# Designing a minibinder against a class I SAM-dependent methyltransferase

The target was a class I SAM-dependent methyltransferase from Micrococcaceae.

Target sequence: MLTAARSRGQELGVEPVTPAVAQLITVLTANARVEAAVEVGTGVGVSSLSILRGMAPDGVLTTIEKDYDHLDAARYAFKDEKLPSRRVRTINGRSQEVLPRLADASYNLVLLDGDPNRVAKESVEALRLLVPGGLLIVNDALDSDRVPAPAVRKPSTIAARKAQRWLRDHEDVFSVTIPSATGVMLAVKKR

Starting binder sequence: DDDDLKLISISTFKDEDYDETFIIIVFQTSDGKPIVIIIFKKKGTRPQIYIIDNDLSIYRISN

In silico complex, binder last:
Amino acid sequence: MLTAARSRGQELGVEPVTPAVAQLITVLTANARVEAAVEVGTGVGVSSLSILRGMAPDGVLTTIEKDYDHLDAARYAFKDEKLPSRRVRTINGRSQEVLPRLADASYNLVLLDGDPNRVAKESVEALRLLVPGGLLIVNDALDSDRVPAPAVRKPSTIAARKAQRWLRDHEDVFSVTIPSATGVMLAVKKR
Amino acid sequence: DDDDLKLISISTFKDEDYDETFIIIVFQTSDGKPIVIIIFKKKGTRPQIYIIDNDLSIYRISN
Repeated sequence: MLTAARSRGQELGVEPVTPAVAQLITVLTANARVEAAVEVGTGVGVSSLSILRGMAPDGVLTTIEKDYDHLDAARYAFKDEKLPSRRVRTINGRSQEVLPRLADASYNLVLLDGDPNRVAKESVEALRLLVPGGLLIVNDALDSDRVPAPAVRKPSTIAARKAQRWLRDHEDVFSVTIPSATGVMLAVKKR
Repeated sequence: DDDDLKLISISTFKDEDYDETFIIIVFQTSDGKPIVIIIFKKKGTRPQIYIIDNDLSIYRISN
């Protein structure tokens, strides 16, 4: 149950996607008929479970988390939900080390919810990983609403602006940013 | 043609902390492809409508 995972997240200081964004993720995952997905930033498993709920029954989520304790909590959530172990592949590691090892054009969905300083570089990798027609979802796309404030120069905000500009202007991408919570960006890789 | 669209689901999600509502409507075309309409409402603003169409284009409806 997502409620229990959220409670464990609160105890560990992890801020998962909001309940509304979690449901959006599930619906979009189901409608894209996702069979293979990558998540950067497992956290305590809330967004992971949201993806898995929408995925095809035999679909596999690869989820990457650098913090071992957070990932251990997520593994507990997956067992608590009685997910077959083959449905989720957990990787304790940094996105810059793991993502380059993943195959080009092999995933229907990529969710970015990890280190905010890396979102621009992760977006470049995400586009490489996606099949044509694949979906990229970026949580906290407006970096706690700092992106619209032009005077803010935090590294995470600079990275978020760069990611938004790059995806918005990319000729092979359709994208929108929904200003829900701290922003969720949806980007589709063109065929 | 709108008459050929099959309604699959309507889902409403409210977030009390952010005072926001999503309404997500899924239609299916006659050839089985989904059209997803996302209606987003934040207190004090007009609803915003986003579409993911059956050719996987994604866009916001202006006005």

All structures and binding outcomes here were computed, and none was measured.

Step 1. Given Y50W and I52L, the binder was predicted to bind the target worse. On its fourth strand, Y50 had rested against target V176 and I178, while I52 only grazed target L28. The variant could not be placed reliably on the target. The larger tryptophan may have fitted poorly, though the two replacements were not separated. The starting design remained the baseline.

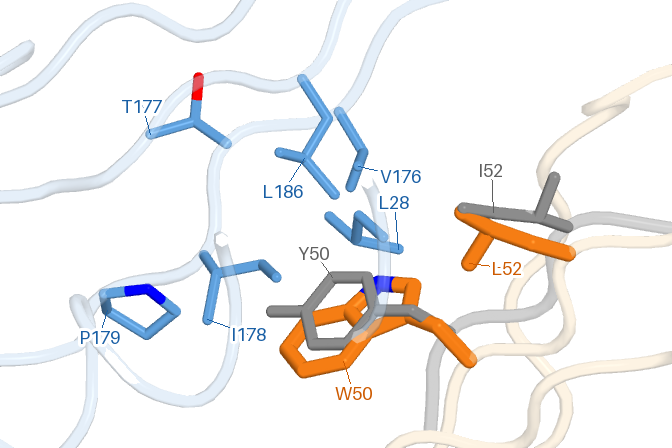
Binder replacements Y50W and I52L near target L28, V176 and I178, with old side chains in gray, new ones in orange and target residues in blue. Here and below, any dashes link polar atoms that lie close in one sampled model; the text counts only contacts that most of the models share.

Step 2. For I58W, the direction of predicted binding was downward. On the binder's fifth strand, I58 had met target F174, S175, V176, L186 and V188, a mostly hydrophobic patch. Tryptophan kept all but S175, and binder L56 picked up target V188. So small a shift explained little, although a broad, rigid ring may have suited the patch less than a compact chain.

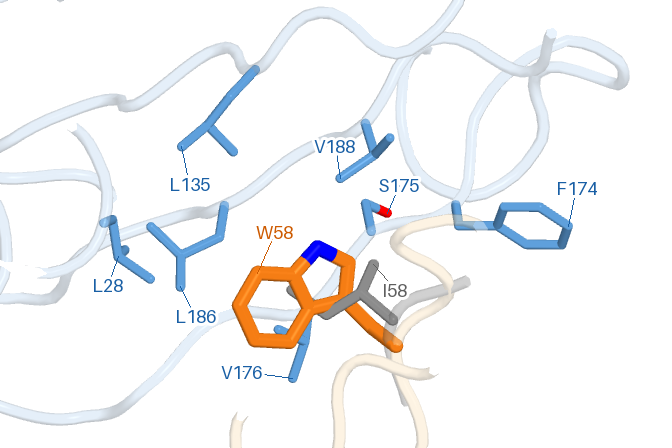
Binder I58W beside target F174, V176, L186 and V188.

Step 3. D15N, V26F, F40I and S57A probably left the binder holding on far less tightly, by prediction. Binder F40, on the third strand, had covered target I178, P179 and S180. Binder V26 had met target N31, binder S57 had met target F174, and binder D15 was peripheral. No dependable complex emerged. Losing the F40 ring was one plausible cause among the four changes.

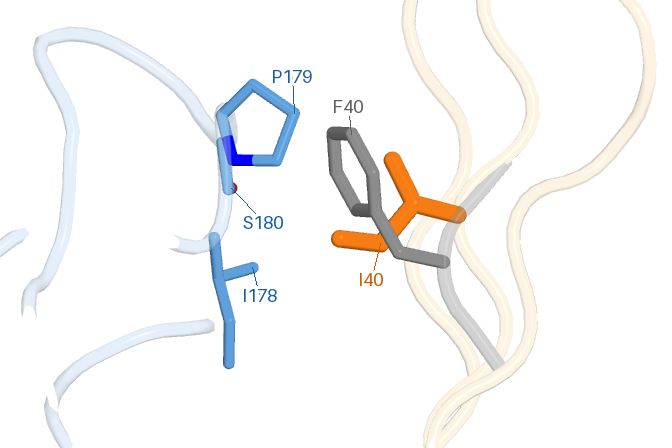
Binder F40I beside target I178, P179 and S180.

Step 4. With I38Y and Y50R, the binder was expected to bind far less avidly. Binder I38 had lain against target L24 and I178, and binder Y50 against target V176 and I178. The new contacts were uncertain, but a bulkier side chain and a positive charge could both have been hard to bury on this nonpolar surface.

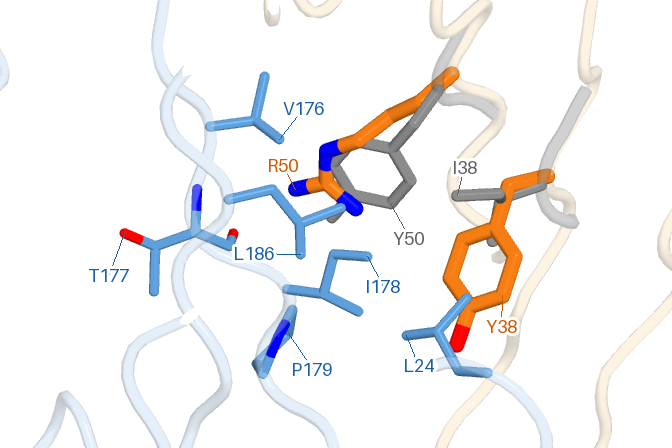
Binder I38Y and Y50R, overlaid on the earlier design's pose, near target L24, V176 and I178.

Step 5. Given Y50M alone, the binder was predicted to bind worse. Methionine is hydrophobic but flexible, and lacks both the flat ring and the hydroxyl of the tyrosine that had covered target V176 and I178. The variant had no convincing placement, suggesting that binder position 50 needed more than a greasy side chain.

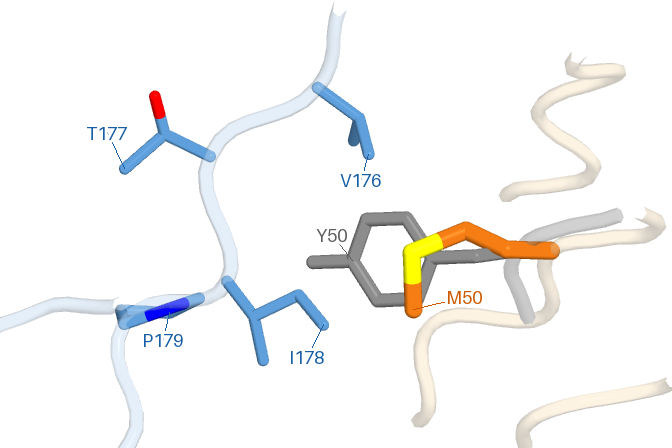
Binder Y50M beside target V176, T177, I178 and P179.

Step 6. For E20M, I38F, L56M and I58Q, predicted binding pointed steeply downward. Binder E20, on the second strand, had hydrogen-bonded to target S180 and the backbone of A181, a role methionine could hardly fill. Binder I38 and I58 had covered hydrophobic surface, and binder L56 had touched target G133. With no trustworthy complex, lost hydrogen bonds and a polar glutamine on a nonpolar patch remained only suspects.

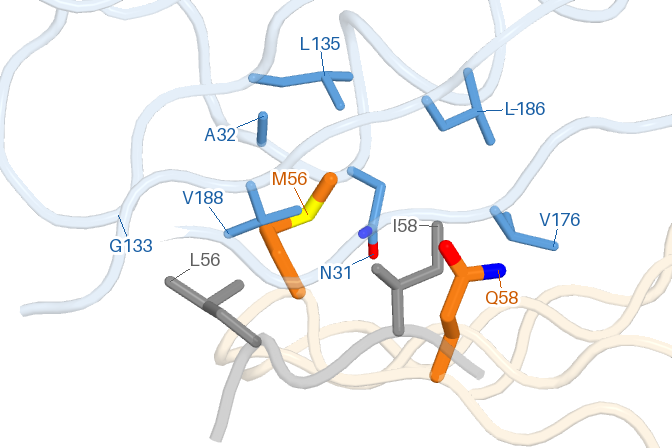
Binder I58Q and L56M near target G133, V176, L186 and V188.

Step 7. Y18L probably left the binder holding on more tightly, according to the prediction. In a binder loop, tyrosine had touched target T18 and A181, and leucine kept only A181. Elsewhere, binder F13, I24 and V26 gained target P19, Q23 and V27, respectively, while binder V36 and L56 lost target N31 and G133. The smaller residue may have let the sheet settle differently against the target helix. Y18L entered the baseline.

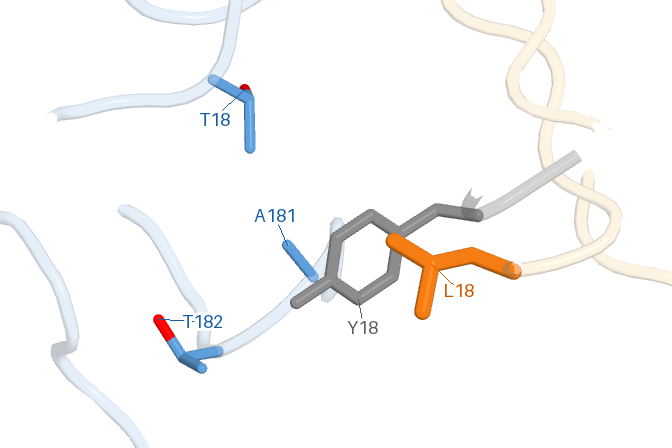
Binder Y18L beside target T18, A181 and T182.

Step 8. With F22S, V26I, P34I and I58A, the binder was expected to bind much less avidly. Binder F22 had spanned target A20, I178 and S180, and binder I58 had covered target V176, L186 and V188. Binder V26 and P34 had met the target helix at V27 and N31. The variant found no reliable position, perhaps because shrinking two hydrophobic side chains removed too much packing.

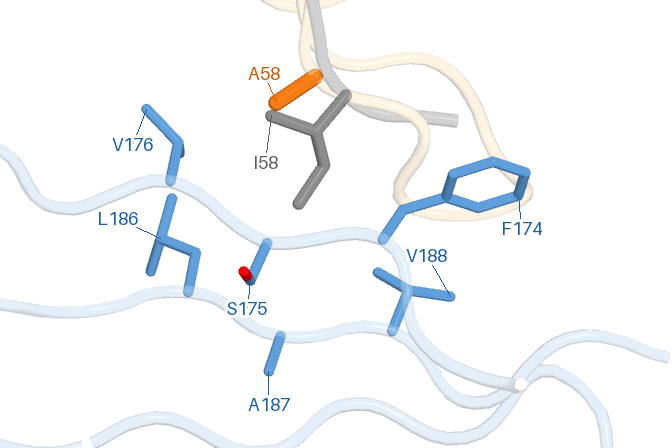
Binder I58A, overlaid on the earlier design's pose, near target V176, L186 and V188.

Step 9. Given L18P, F22Y, I58K and R60K, the binder was predicted to bind far worse. Its placement was uncertain, leaving several explanations open. Lysine at binder position 58 put a charge where isoleucine had met target V176, L186 and V188. Proline could have distorted the loop beside target A181, and tyrosine added a hydroxyl near target A20 and I178. Binder R60 had made no consistent contact.

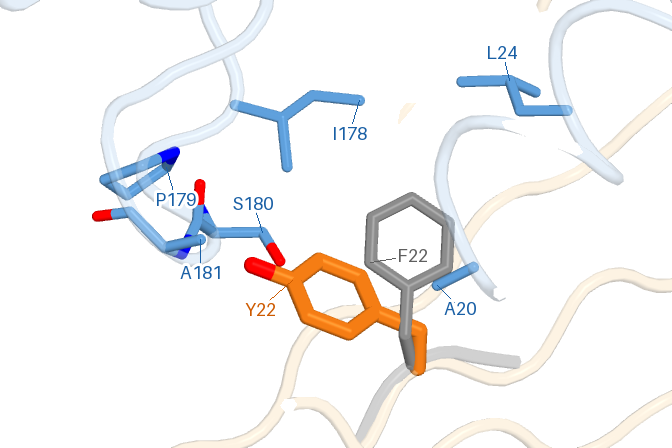
Binder F22Y, overlaid on the earlier design's pose, near target A20, L24, I178 and S180.

Step 10. For S11H and I58L, predicted binding moved upward. On the binder's first strand, serine had only brushed target Q23, whereas histidine reached target V27. Leucine at position 58 kept target V176, L186 and V188 and added F174, S175 and A187. It is the same size as isoleucine but branches farther from the backbone, which may have improved the fit. Either replacement could have supplied the gain, and both joined the baseline.

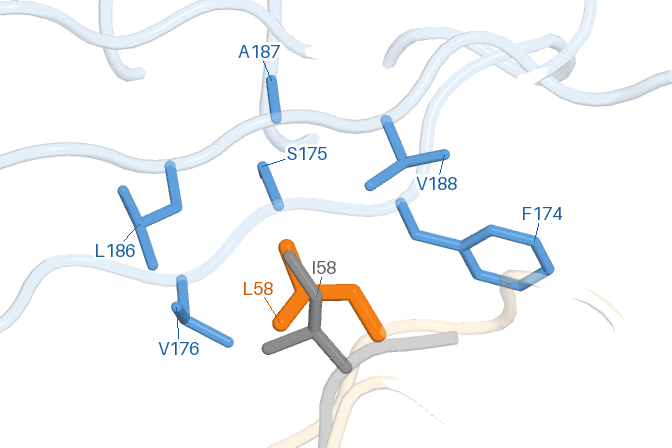
Binder I58L beside target F174, S175, V176, L186, A187 and V188.

Step 11. H11S, I38L, S57K and L58I probably loosened the binder's hold, as modelled. Two of these undid the previous step: binder S11 lost target V27, and binder I58 retained only target V176 and L186. Binder K57 also lost target F174, although binder L38 sat more firmly against target L24. The reversals offered a reasonable explanation, but their effect was not isolated.

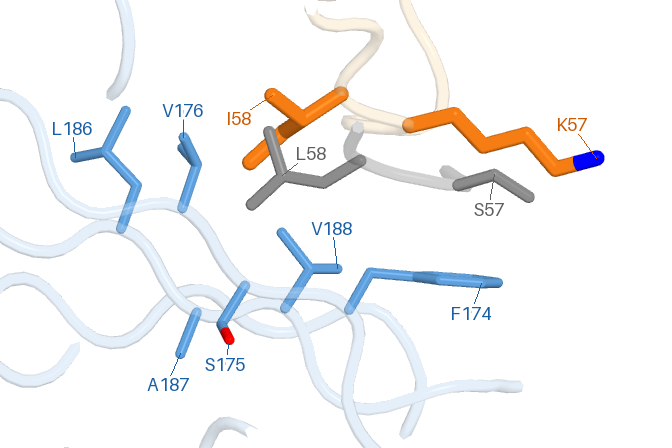
Binder L58I and S57K near target F174, V176 and L186.

Step 12. With F13T, E20Y, F22T and L58A, the binder was expected to bind far less avidly. Both binder phenylalanines had leaned on the target helix around A20, binder E20 had hydrogen-bonded to target S180 and A181, and binder L58 had covered the patch around target V176. No credible complex was found, plausibly because so much of the interface was disturbed at once.

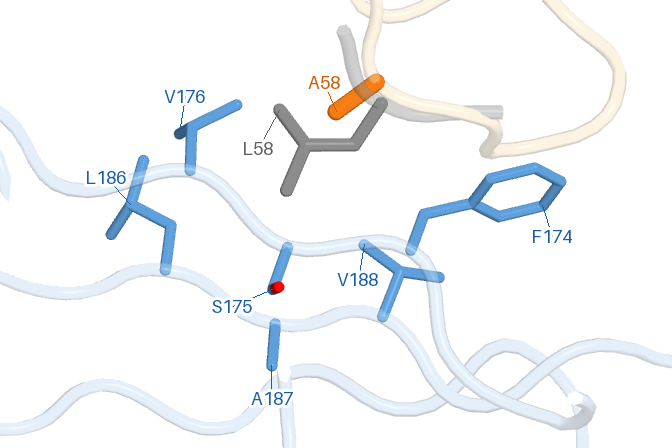
Binder L58A, overlaid on the earlier design's pose, near target F174, V176, L186 and V188.

Step 13. Given F22L alone, the binder was predicted to bind far worse. From the second strand, phenylalanine had bridged target A20 and L24 on one side and target I178 and S180 on the other. Leucine reached only A20. Binder E20 lost its hydrogen bond to target S180, and binder H11 and F13 both left target V27. New contacts, including a hydrogen bond from binder H11 to target Q23, apparently did not compensate in this sequence.

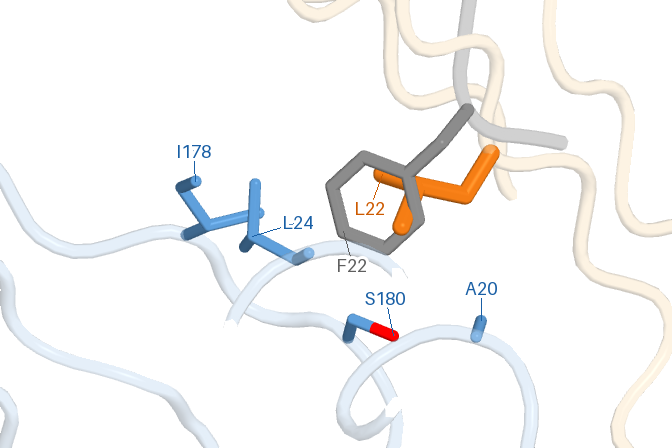
Binder F22L beside target A20, L24, I178 and S180.

Step 14. For F13V, F22L, I52L and S57E, the predicted direction of binding was upward. This time binder L22 reached both target A20 and L24, and binder E20 kept its hydrogen bonds. Binder V13 retained target A20 and Q23 and traded V27 for P19, while binder H11 gained a hydrogen bond to target Q23. Binder L52 remained marginal, and binder E57 met target F174 as serine had. Perhaps the smaller valine let leucine settle closer to the helix, though no variant tested that pair alone. All four replacements entered the baseline.

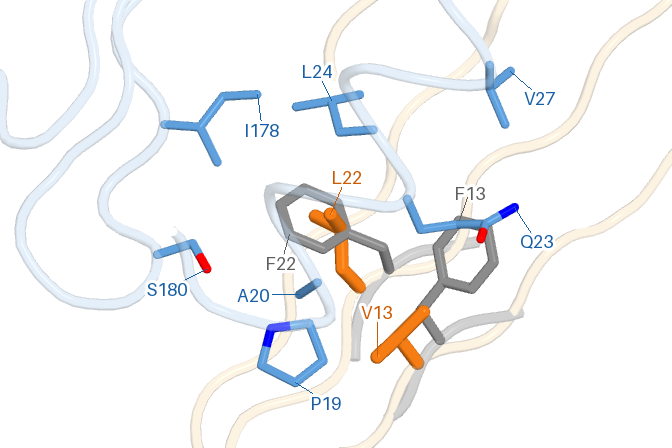
Binder F22L and F13V near target P19, A20, Q23 and L24.

Step 15. H11Y probably left the binder holding on about as tightly, by prediction. Tyrosine still lay against target Q23 and V27 but lacked histidine's hydrogen bond to Q23, and binder V26 regained target N31. Either that bond mattered little or the packing offset its loss. The baseline kept histidine.

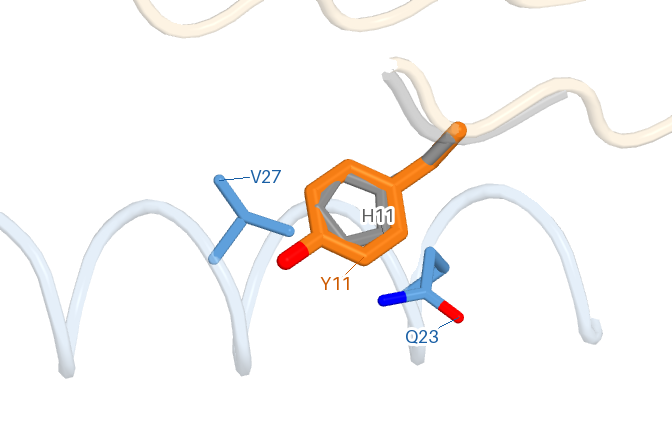
Binder H11Y beside target Q23 and V27.

The best design came from step 14 and carried S11H, F13V, Y18L, F22L, I52L, S57E and I58L. It was predicted to bind far better than the start, with a confidently modelled interface.

Final binder sequence: DDDDLKLISIHTVKDEDLDETLIIIVFQTSDGKPIVIIIFKKKGTRPQIYILDNDLELYRISN

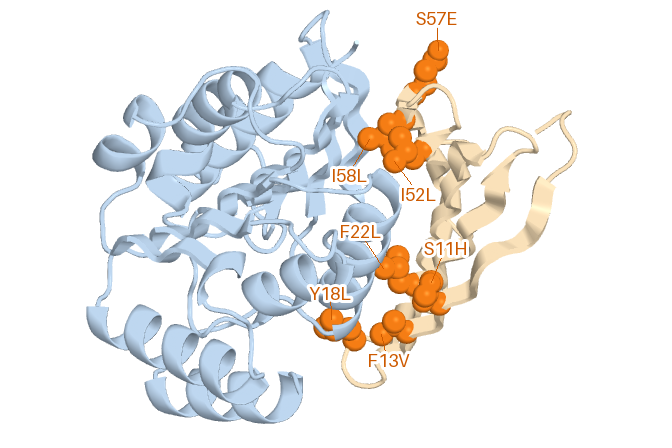
The final complex, with the target in pale blue, the binder in pale orange and side chains that differ from the start as orange spheres.

For this target, the predictions favored a largely hydrophobic sheet covering both the helix from P19 to N31 and the strands around V176 and L186. Binder I24, P34 and V36 lined the helix, I38 bridged it to target I178, and F40 covered target I178 through S180. Binder position 58 did best with a medium aliphatic chain, leucine in the best design. Position 50 favored tyrosine, which in the final complex also hydrogen-bonded to the backbone of target T177. At the edges, the favored binder residues were leucine over tyrosine at 18, histidine or tyrosine at 11, and a glutamate at 20 bonding to target S180 and A181.

The predictions argued against tryptophan at binder position 58 and methionine at 50. Tiny, polar or charged residues at 58 and aromatic ones at 38 also looked risky, though they appeared only alongside other replacements. Position 22 seemed to need a hydrophobic residue matched to the rest of the binder: leucine was strongly disfavored as a lone replacement, yet with V13, L52 and E57 it belonged to the best predicted design.